# A nanobody against a bacterial DUF520 family protein

Target, a bacterial DUF520 family protein: MPTFDIVSKYDIQEVENSVNMVTRDITNRYDFRGSDTTITFNKKEGSIKIESDSDMRISAVRDMLEKRAIGRSVALKTFKFNDIEKGSGMTVRQKVELQEGISKENAKKVNKMIKDREKNR

Starting nanobody, numbered sequentially along the chain: QVQLQESGGGLVQSGGSLRLSCAASRNISSFLLMGWYRQAPGNQRELVASIAETGNTFYVDSVKGRFTISRDIAENTVYLQMNSLNPEDTAVYYCKGQILEGSTQLRYWGKGTQVTVSS

Predicted starting complex, target first:
Amino acid sequence: MPTFDIVSKYDIQEVENSVNMVTRDITNRYDFRGSDTTITFNKKEGSIKIESDSDMRISAVRDMLEKRAIGRSVALKTFKFNDIEKGSGMTVRQKVELQEGISKENAKKVNKMIKDREKNR
Amino acid sequence: QVQLQESGGGLVQSGGSLRLSCAASRNISSFLLMGWYRQAPGNQRELVASIAETGNTFYVDSVKGRFTISRDIAENTVYLQMNSLNPEDTAVYYCKGQILEGSTQLRYWGKGTQVTVSS
Repeated sequence: MPTFDIVSKYDIQEVENSVNMVTRDITNRYDFRGSDTTITFNKKEGSIKIESDSDMRISAVRDMLEKRAIGRSVALKTFKFNDIEKGSGMTVRQKVELQEGISKENAKKVNKMIKDREKNR
Repeated sequence: QVQLQESGGGLVQSGGSLRLSCAASRNISSFLLMGWYRQAPGNQRELVASIAETGNTFYVDSVKGRFTISRDIAENTVYLQMNSLNPEDTAVYYCKGQILEGSTQLRYWGKGTQVTVSS
């Protein structure tokens, strides 16, 4: 069975741009004022951390992240949203792990391999 | 490195006015959010008013209509005009600035200025 690297790296800069846009969105929304809500991108770990005072605000930040990511051509499958968990005090947090996806080039290679085996090619 | 320096605190009678100033060592147009917090003895520090990079302002209910936050970009200064002061406004007032560098949010606090409102 032939093997090749079918995992493509997400665009780190566009993820950072998306997170920064969400940070600005949070600071400009009246319904977030006083909530101490943050979104932080850890480039070394390849993860995003959302912290807030309520599950509802965590969900709103997730919606903003997804919208901003679409606008910057970052595939939503890049984001694996883990369960919301309790932080210190009355805070809640959500870790978002960044996943690598299958590239169009690698998907074509897999399809060609399948097609070749069927046609004895 | 960012430094924030408050001034304008003092003793004032009930019904009086004070204007607090927060001078920044960095261009304030680069701040995502600047704001004023206050802490009375025995209490937690609480948000009073804030101003975003867009100019949008926020006030807690207890100060709406009495306090006005503003900024002067040319002087790198944020102001809090406090009118119709009452003894419950007595606290140490702190300036806070929030900056985004890359994907890291940095928060800076001033040393605080005392506001005392006598009855």

All structures and binding effects described here were predicted by computation, and none was measured.

## The target helix and the CDR3 loop

The first variant combined Leu33→Tyr, Glu53→Trp, Thr54→Gln and Arg107→Tyr. The binder's Glu53 had formed a salt bridge with target Arg24 and Thr54 had hydrogen-bonded to target Asn28, while Leu33 and Arg107 grazed target Thr27 and Thr38. When these mutations were made, predicted binding went down. No reliable pose emerged, but losing the acid opposite Arg24 plausibly contributed.

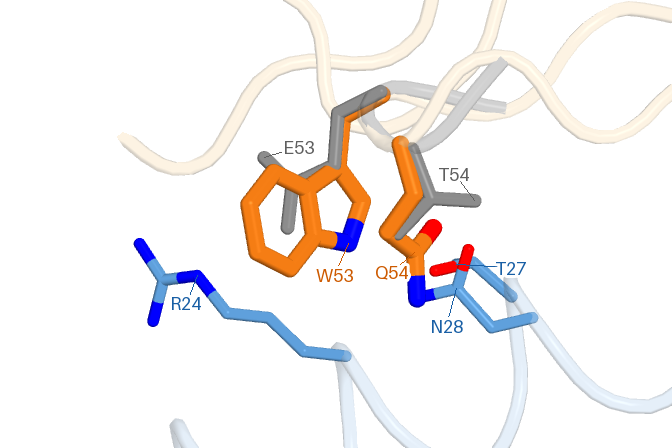
Glu53→Trp and Thr54→Gln overlaid on the earlier pose, with old side chains gray, new ones orange and target Arg24, Thr27 and Asn28 blue. Here and below, any dashes link polar atoms that lie close in one sampled model; the text counts only contacts that most of the models share.

Ser103→Gly altered a residue that lay against target Glu16 and hydrogen-bonded to it through its backbone. With glycine, predicted binding came out weaker than for the working design. The pose was uncertain; glycine may have loosened the loop and given up useful packing.

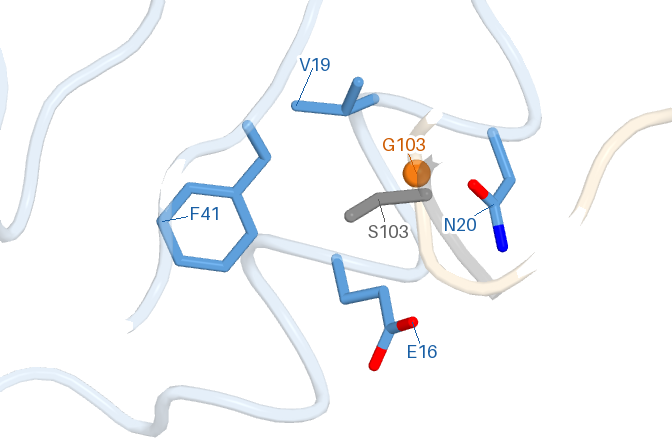
Ser103→Gly near target Glu16, Val19, Asn20 and Phe41.

Arg107→Lys replaced the side chain that grazed target Thr38. All told, this variant was predicted to bind more strongly, and it became the working design. Lysine lightly touched target Asp36, perhaps placing its positive charge better beside that acid.

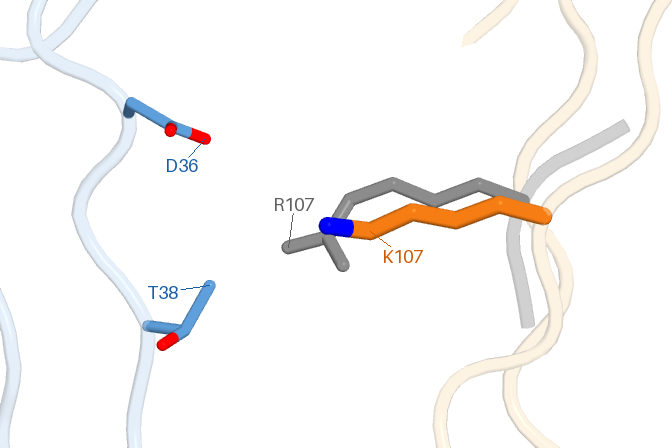
Arg107→Lys near target Asp36 and Thr38.

Ser50→Tyr, Leu100→Arg and Ser103→Trp came together. Ser50 had hydrogen-bonded to target Arg33, Leu100 had packed against target Asn20 and Thr23, and Ser103 against Glu16. Following these mutations, computed binding was greatly reduced. No convincing complex formed, possibly because the larger side chains crowded close contacts.

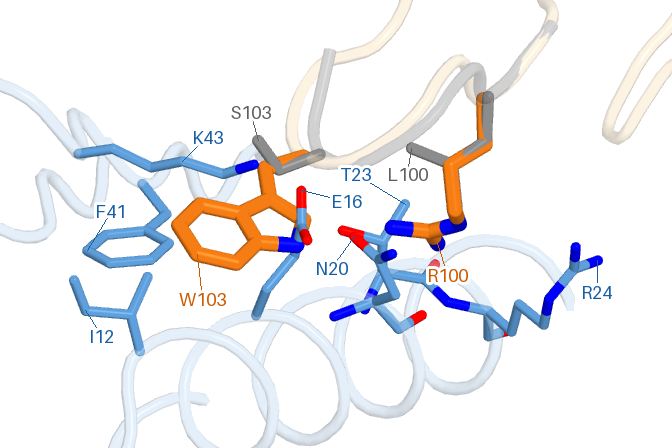
Ser103→Trp and Leu100→Arg overlaid on the earlier pose near target Glu16, Asn20, Thr23 and Phe41.

Glu53→Trp, Gly102→Asp, Ser103→Leu and Gln105→Asp changed residues that met target Arg24, Asn20, Glu16 and Thr23, respectively. Predicted binding afterwards was much weaker, and the binder could not be placed reliably. The salt bridge was again removed, and new acids in CDR3 may have repelled target Glu16.

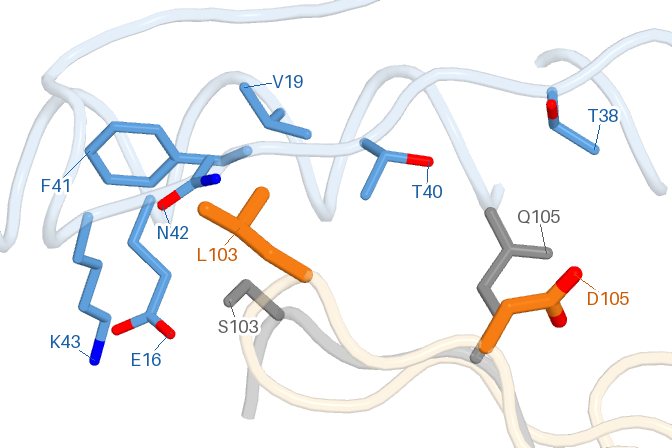
Ser103→Leu and Gln105→Asp overlaid on the earlier pose near target Glu16, Val19, Thr38 and Phe41.

## The surface around target Thr27 and Asn28

Ser50→Asp, Ala52→Leu and Asn56→Gly reworked CDR2. Ser50 had hydrogen-bonded to target Arg33; Ala52 and Asn56 had brushed target Asn28 and Arg33, with Ala52 also reaching Thr27. When these were made, predicted binding fell sharply. No dependable pose showed why, though leucine may have suited this polar patch poorly.

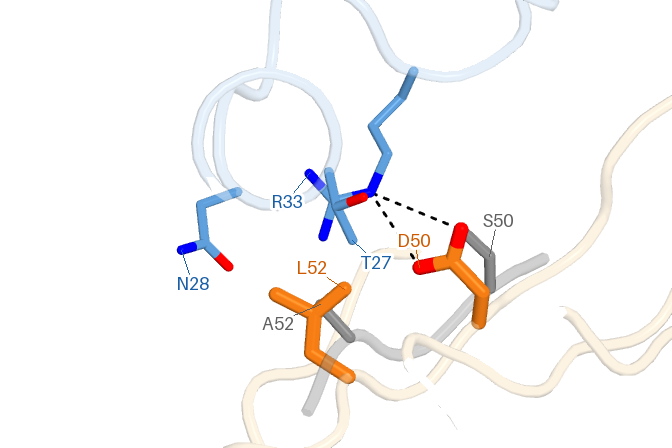
Ala52→Leu and Ser50→Asp near target Thr27, Asn28 and Arg33.

Leu32→Thr shortened a CDR1 side chain that rested on target Arg24 and Thr27. With this mutation alone, modelled binding came out far weaker than for the working design, with no settled pose. Threonine probably could not cover the nonpolar portions of those helix side chains as leucine had.

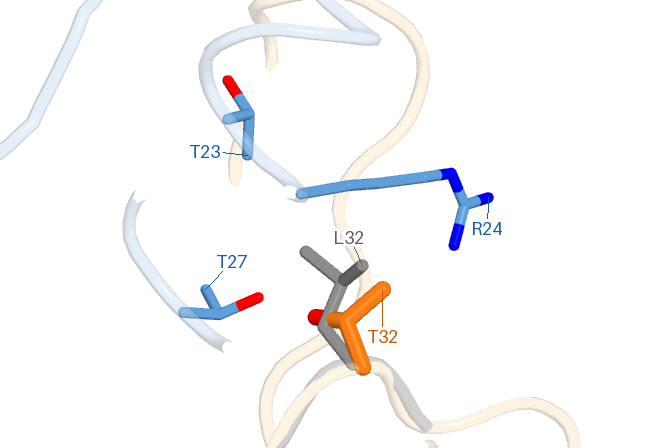
Leu32→Thr overlaid on the earlier pose near target Thr23, Arg24 and Thr27.

Thr57→Leu changed a residue with no lasting target contact. Overall, the variant was predicted to bind about as before, and it was not kept. Leucine only skimmed target Tyr30, apparently too little to matter.

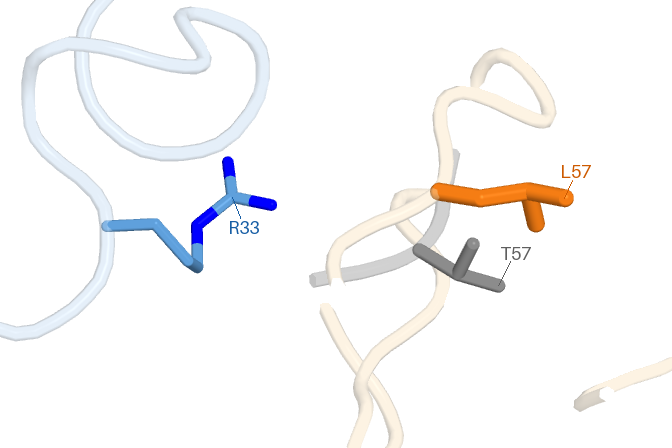
Thr57→Leu near target Arg33.

Thr54→Ala, Phe58→Ile, Gly102→Asp and Lys107→Trp were combined. Thr54 and the Gly102 backbone had hydrogen-bonded to target Asn28 and Asn20, Phe58 had leaned on target Arg33, and Lys107 had brushed Asp36. Following these mutations, predicted binding was much reduced. The pose was unresolved, and no single mutation could be blamed.

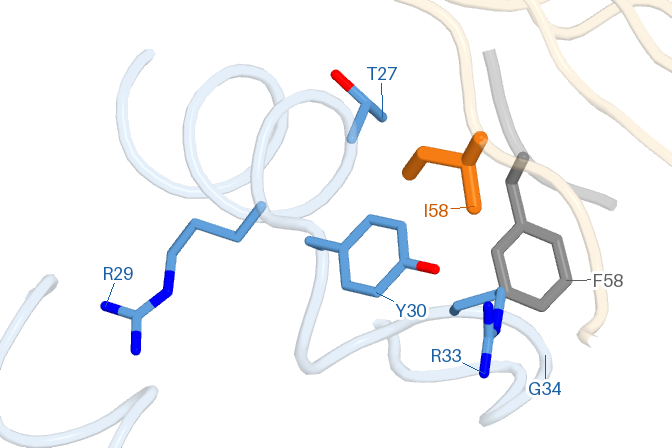
Phe58→Ile near target Thr27, Tyr30 and Arg33.

Ala52→Asn enlarged a residue that had only grazed target Thr27, Asn28 and Arg33. Computed binding afterwards was stronger, and the mutation was carried forward. Asn52 hydrogen-bonded to Thr27 and Asn28, its amide apparently supplying the polar partner that alanine could not. The binder's Ser50 and Thr54 lost their hydrogen bonds, but Asn56 gained one to target Asn28, Ser103 gained one to the target Phe41 backbone, and Leu32 reached Thr23.

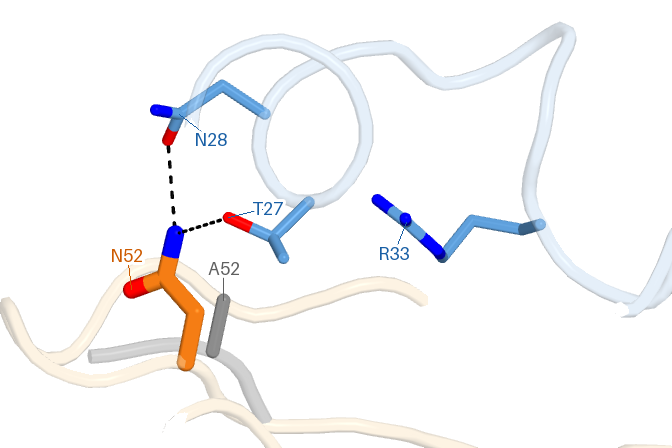
Ala52→Asn near target Thr27, Asn28 and Arg33.

## The target strand and the Arg33 loop

Ser103→Ala removed the hydroxyl from a residue that now packed against target Phe41 and hydrogen-bonded to its backbone. When this was done, predicted binding stayed about level, so the working design stood. Alanine nestled against target Val19 and Phe41, and its backbone bonded to Phe41 and Asn20, while the binder's Gly102 lost its bond to Asn20. A small side chain seemed sufficient, with or without a hydroxyl.

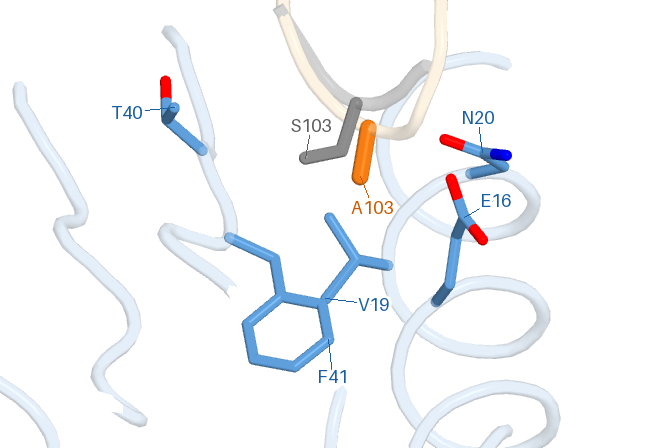
Ser103→Ala near target Val19, Asn20 and Phe41.

Ser103→Ala returned alongside Phe58→Ser, Gly102→Arg and Leu106→Tyr. Ser103 had met target Phe41, Phe58 had covered target Tyr30 and Arg33, Gly102 had bonded to Asn20, and Leu106 had no steady partner. With all four, predicted binding came out stronger, giving a new working design. Ala103 repeated its earlier contacts, Ser58 still touched Arg33, Tyr106 stayed clear, and the binder's Thr104 settled on target Thr40. Arg102 approached the like-charged target Lys43, so the contacts did not readily explain the gain.

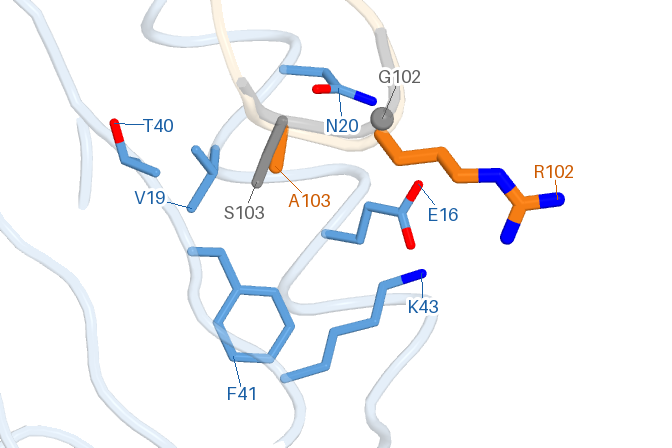
Ser103→Ala and Gly102→Arg near target Glu16, Asn20, Phe41 and Lys43.

Thr57→Leu, Tyr59→Phe and Thr104→Val each removed a hydroxyl. Thr57 had no stable contact, Tyr59 had skimmed target Tyr30 and Arg33, and Thr104 had rested on target Thr40. Taken together, the variant was predicted to bind more strongly and was adopted. The Phe59 backbone hydrogen-bonded to Tyr30 and Arg33, Val104 stayed on Thr40, Leu57 made no steady contact, and Ser58 eased away from Arg33. CDR2 may have seated better, though no mutation could be credited alone.

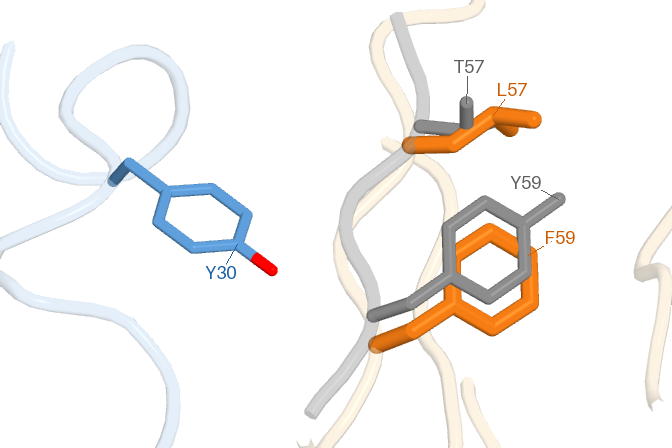
Tyr59→Phe and Thr57→Leu near target Tyr30.

## The packing around target Thr23

Leu32→Lys, Ser58→Arg, Ala103→Tyr and Gln105→Met came next. Leu32 had covered target Thr23, Arg24 and Thr27, and Ser58 had grazed Arg33. Ala103 had fitted against target Glu16, Val19 and Phe41, and Gln105 against Thr23 and Thr38. Following these mutations, modelled binding was severely reduced, with no credible pose. Positive charges near the target arginines and a ring at the snug position 103 were plausible causes.

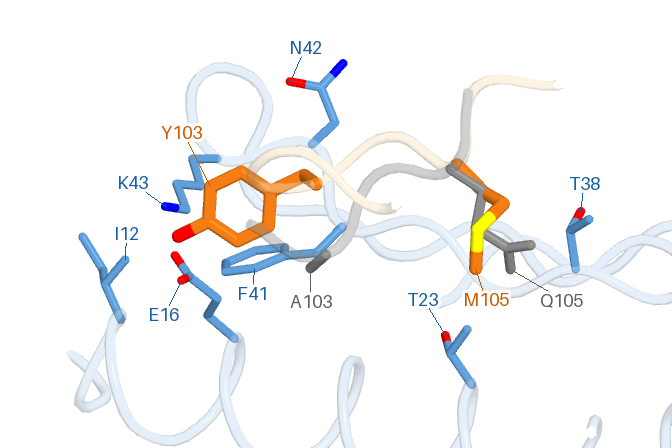
Ala103→Tyr and Gln105→Met overlaid on the earlier pose near target Glu16, Thr23, Thr38 and Phe41.

Leu32→Pro, Ser58→Thr, Leu100→Ala and Gln105→Glu followed. Both leucines and Gln105 had packed around target Thr23, while Ser58 had lightly touched target Arg33. Predicted binding afterwards was far weaker, and the docking was uncertain. Losing both leucines probably stripped much of the packing from the target helix.

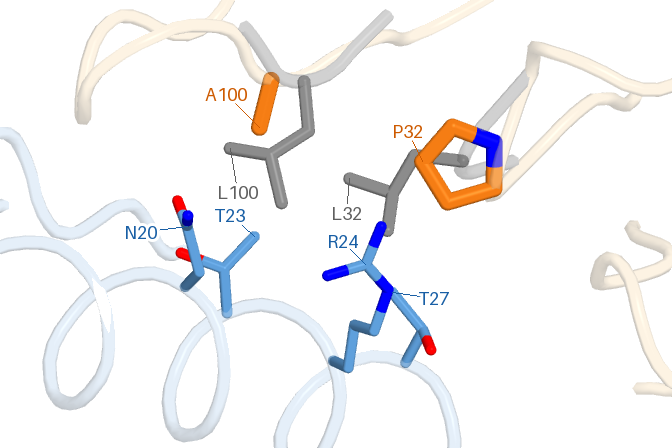
Leu32→Pro and Leu100→Ala overlaid on the earlier pose near target Asn20, Thr23, Arg24 and Thr27.

## The rim formed by CDR1 and CDR2

Ser29→Phe, Leu33→Ile and Asn56→Ser were made together. Ser29 had no regular partner, Leu33 had brushed target Thr27, and Asn56 had hydrogen-bonded to target Asn28. When these were introduced, predicted binding went down. Phe29 and Ile33 behaved like their predecessors and Ser58 regained packing on target Arg33, but Ser56 only grazed Asn28. The shorter side chain's lost hydrogen bond was the likeliest cost.

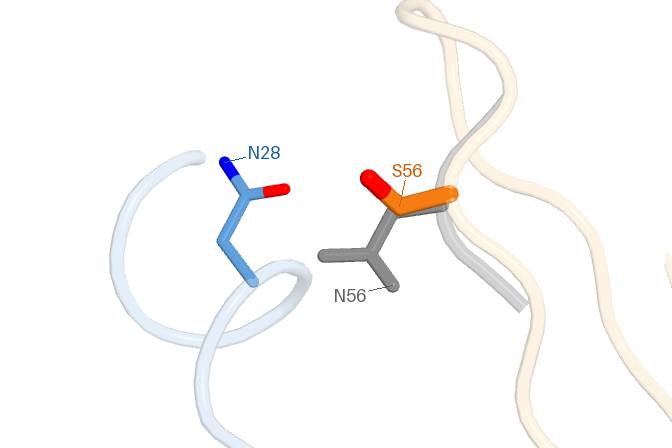
Asn56→Ser near target Asn28.

Leu33→Val, Leu57→Tyr, Ser58→Thr and Phe59→Tyr were combined. Leu33 and Ser58 had grazed target Thr27 and Arg33, Leu57 had no steady contact, and the Phe59 backbone had bonded to target Tyr30 and Arg33. With these mutations, computed binding came out much weaker than for the working design. Thr58 packed on Arg33 and Tyr57 brushed it, but Val33 and Tyr59 held no steady contact. The binder also lost Leu32 packing on Arg24, Leu47 packing on Arg33 and an Asn52 bond to Thr27, suggesting a wider shift.

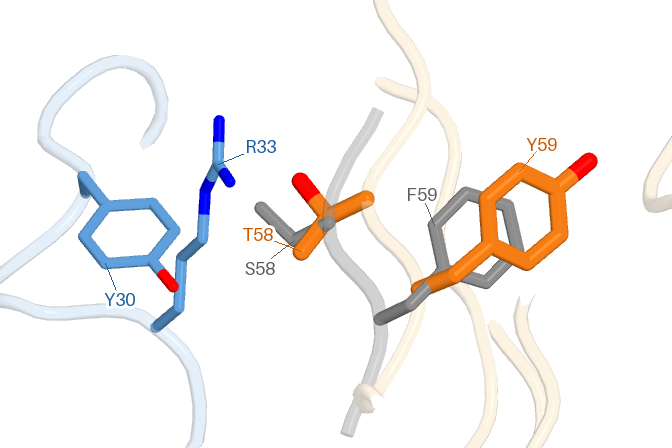
Ser58→Thr and Phe59→Tyr near target Tyr30 and Arg33.

Leu33→Tyr, Leu57→Gln and Gln105→Lys changed, in order, a residue skimming target Thr27, one without steady contact, and one packed against target Thr23 and Thr38. All told, the variant was predicted to bind far more weakly. No trustworthy pose resulted, though bulk at 33 or charge at 105 may have disturbed the fit.

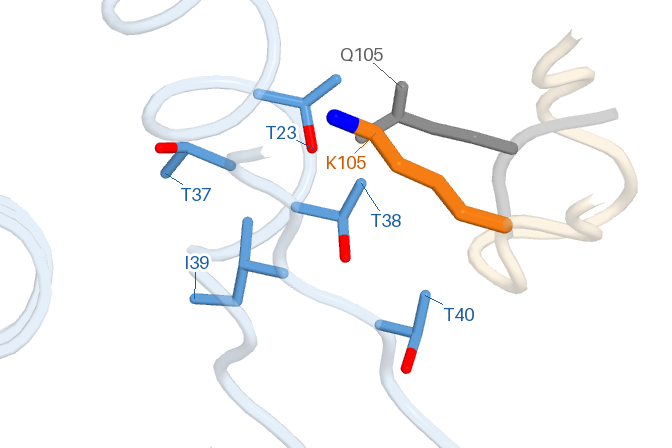
Gln105→Lys near target Thr23, Thr38 and Thr40.

Asn52→Ala, Asn56→Arg and Ser58→Phe replaced both asparagines bonded to target Asn28, with Asn52 also bonded to Thr27, and the serine grazing Arg33. Following these mutations, predicted binding was greatly reduced. Arg56 and Thr54 bonded to Asn28, and Phe58 covered target Tyr30 and Arg33. However, Ala52 only brushed Thr27 and Asn28, Leu32 left Thr23, and the binder's Asp61 lost its salt bridge to Arg33. The new contacts apparently could not replace these.

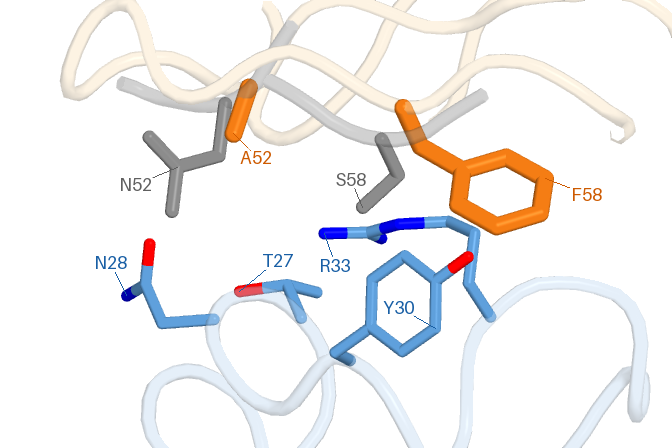
Asn52→Ala and Ser58→Phe near target Thr27, Asn28, Tyr30 and Arg33.

## The whole interface

The best design carried Ala52→Asn, Thr57→Leu, Phe58→Ser, Tyr59→Phe, Gly102→Arg, Ser103→Ala, Thr104→Val, Leu106→Tyr and Arg107→Lys. It was predicted to bind far better than the starting nanobody, with a confidently modelled interface.

Final sequence: QVQLQESGGGLVQSGGSLRLSCAASRNISSFLLMGWYRQAPGNQRELVASINETGNLSFVDSVKGRFTISRDIAENTVYLQMNSLNPEDTAVYYCKGQILERAVQYKYWGKGTQVTVSS

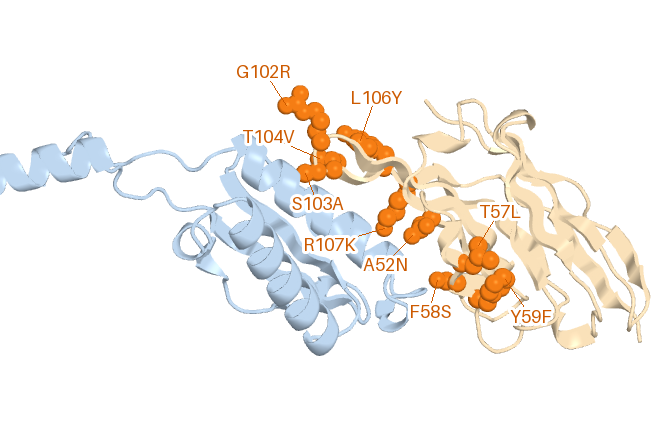
The final complex, with the target pale blue, the binder pale orange and side chains that differ from the start as orange spheres.

Along the target helix, the predictions favored leucines at binder positions 32 and 100, packed over Asn20, Thr23, Arg24 and Thr27, and asparagines at 52 and 56, bonded to the polar Thr27–Asn28 patch. Single mutations supported Leu32 and Asn52 most directly. Beside the target strand, they favored alanine or serine at 103, near Val19 and Phe41, with Val104 on Thr40 and Gln105 against Thr23 and Thr38.

Complementary charges completed the final model. The binder's Glu53 paired with target Arg24, Asp61 with Arg33, Arg102 with Glu16, and Lys96 and Lys107 with Asp36. The Phe59 backbone, helped by framework Leu47 and Lys64, held the target loop around Tyr30 and Arg33.

The predictions disfavored threonine at 32 and glycine at 103. Less certainly, because these mutations came in groups, they also argued against bulk at 103, acid at 102, charge at 105, and the loss of Glu53, Asn56 or Leu100.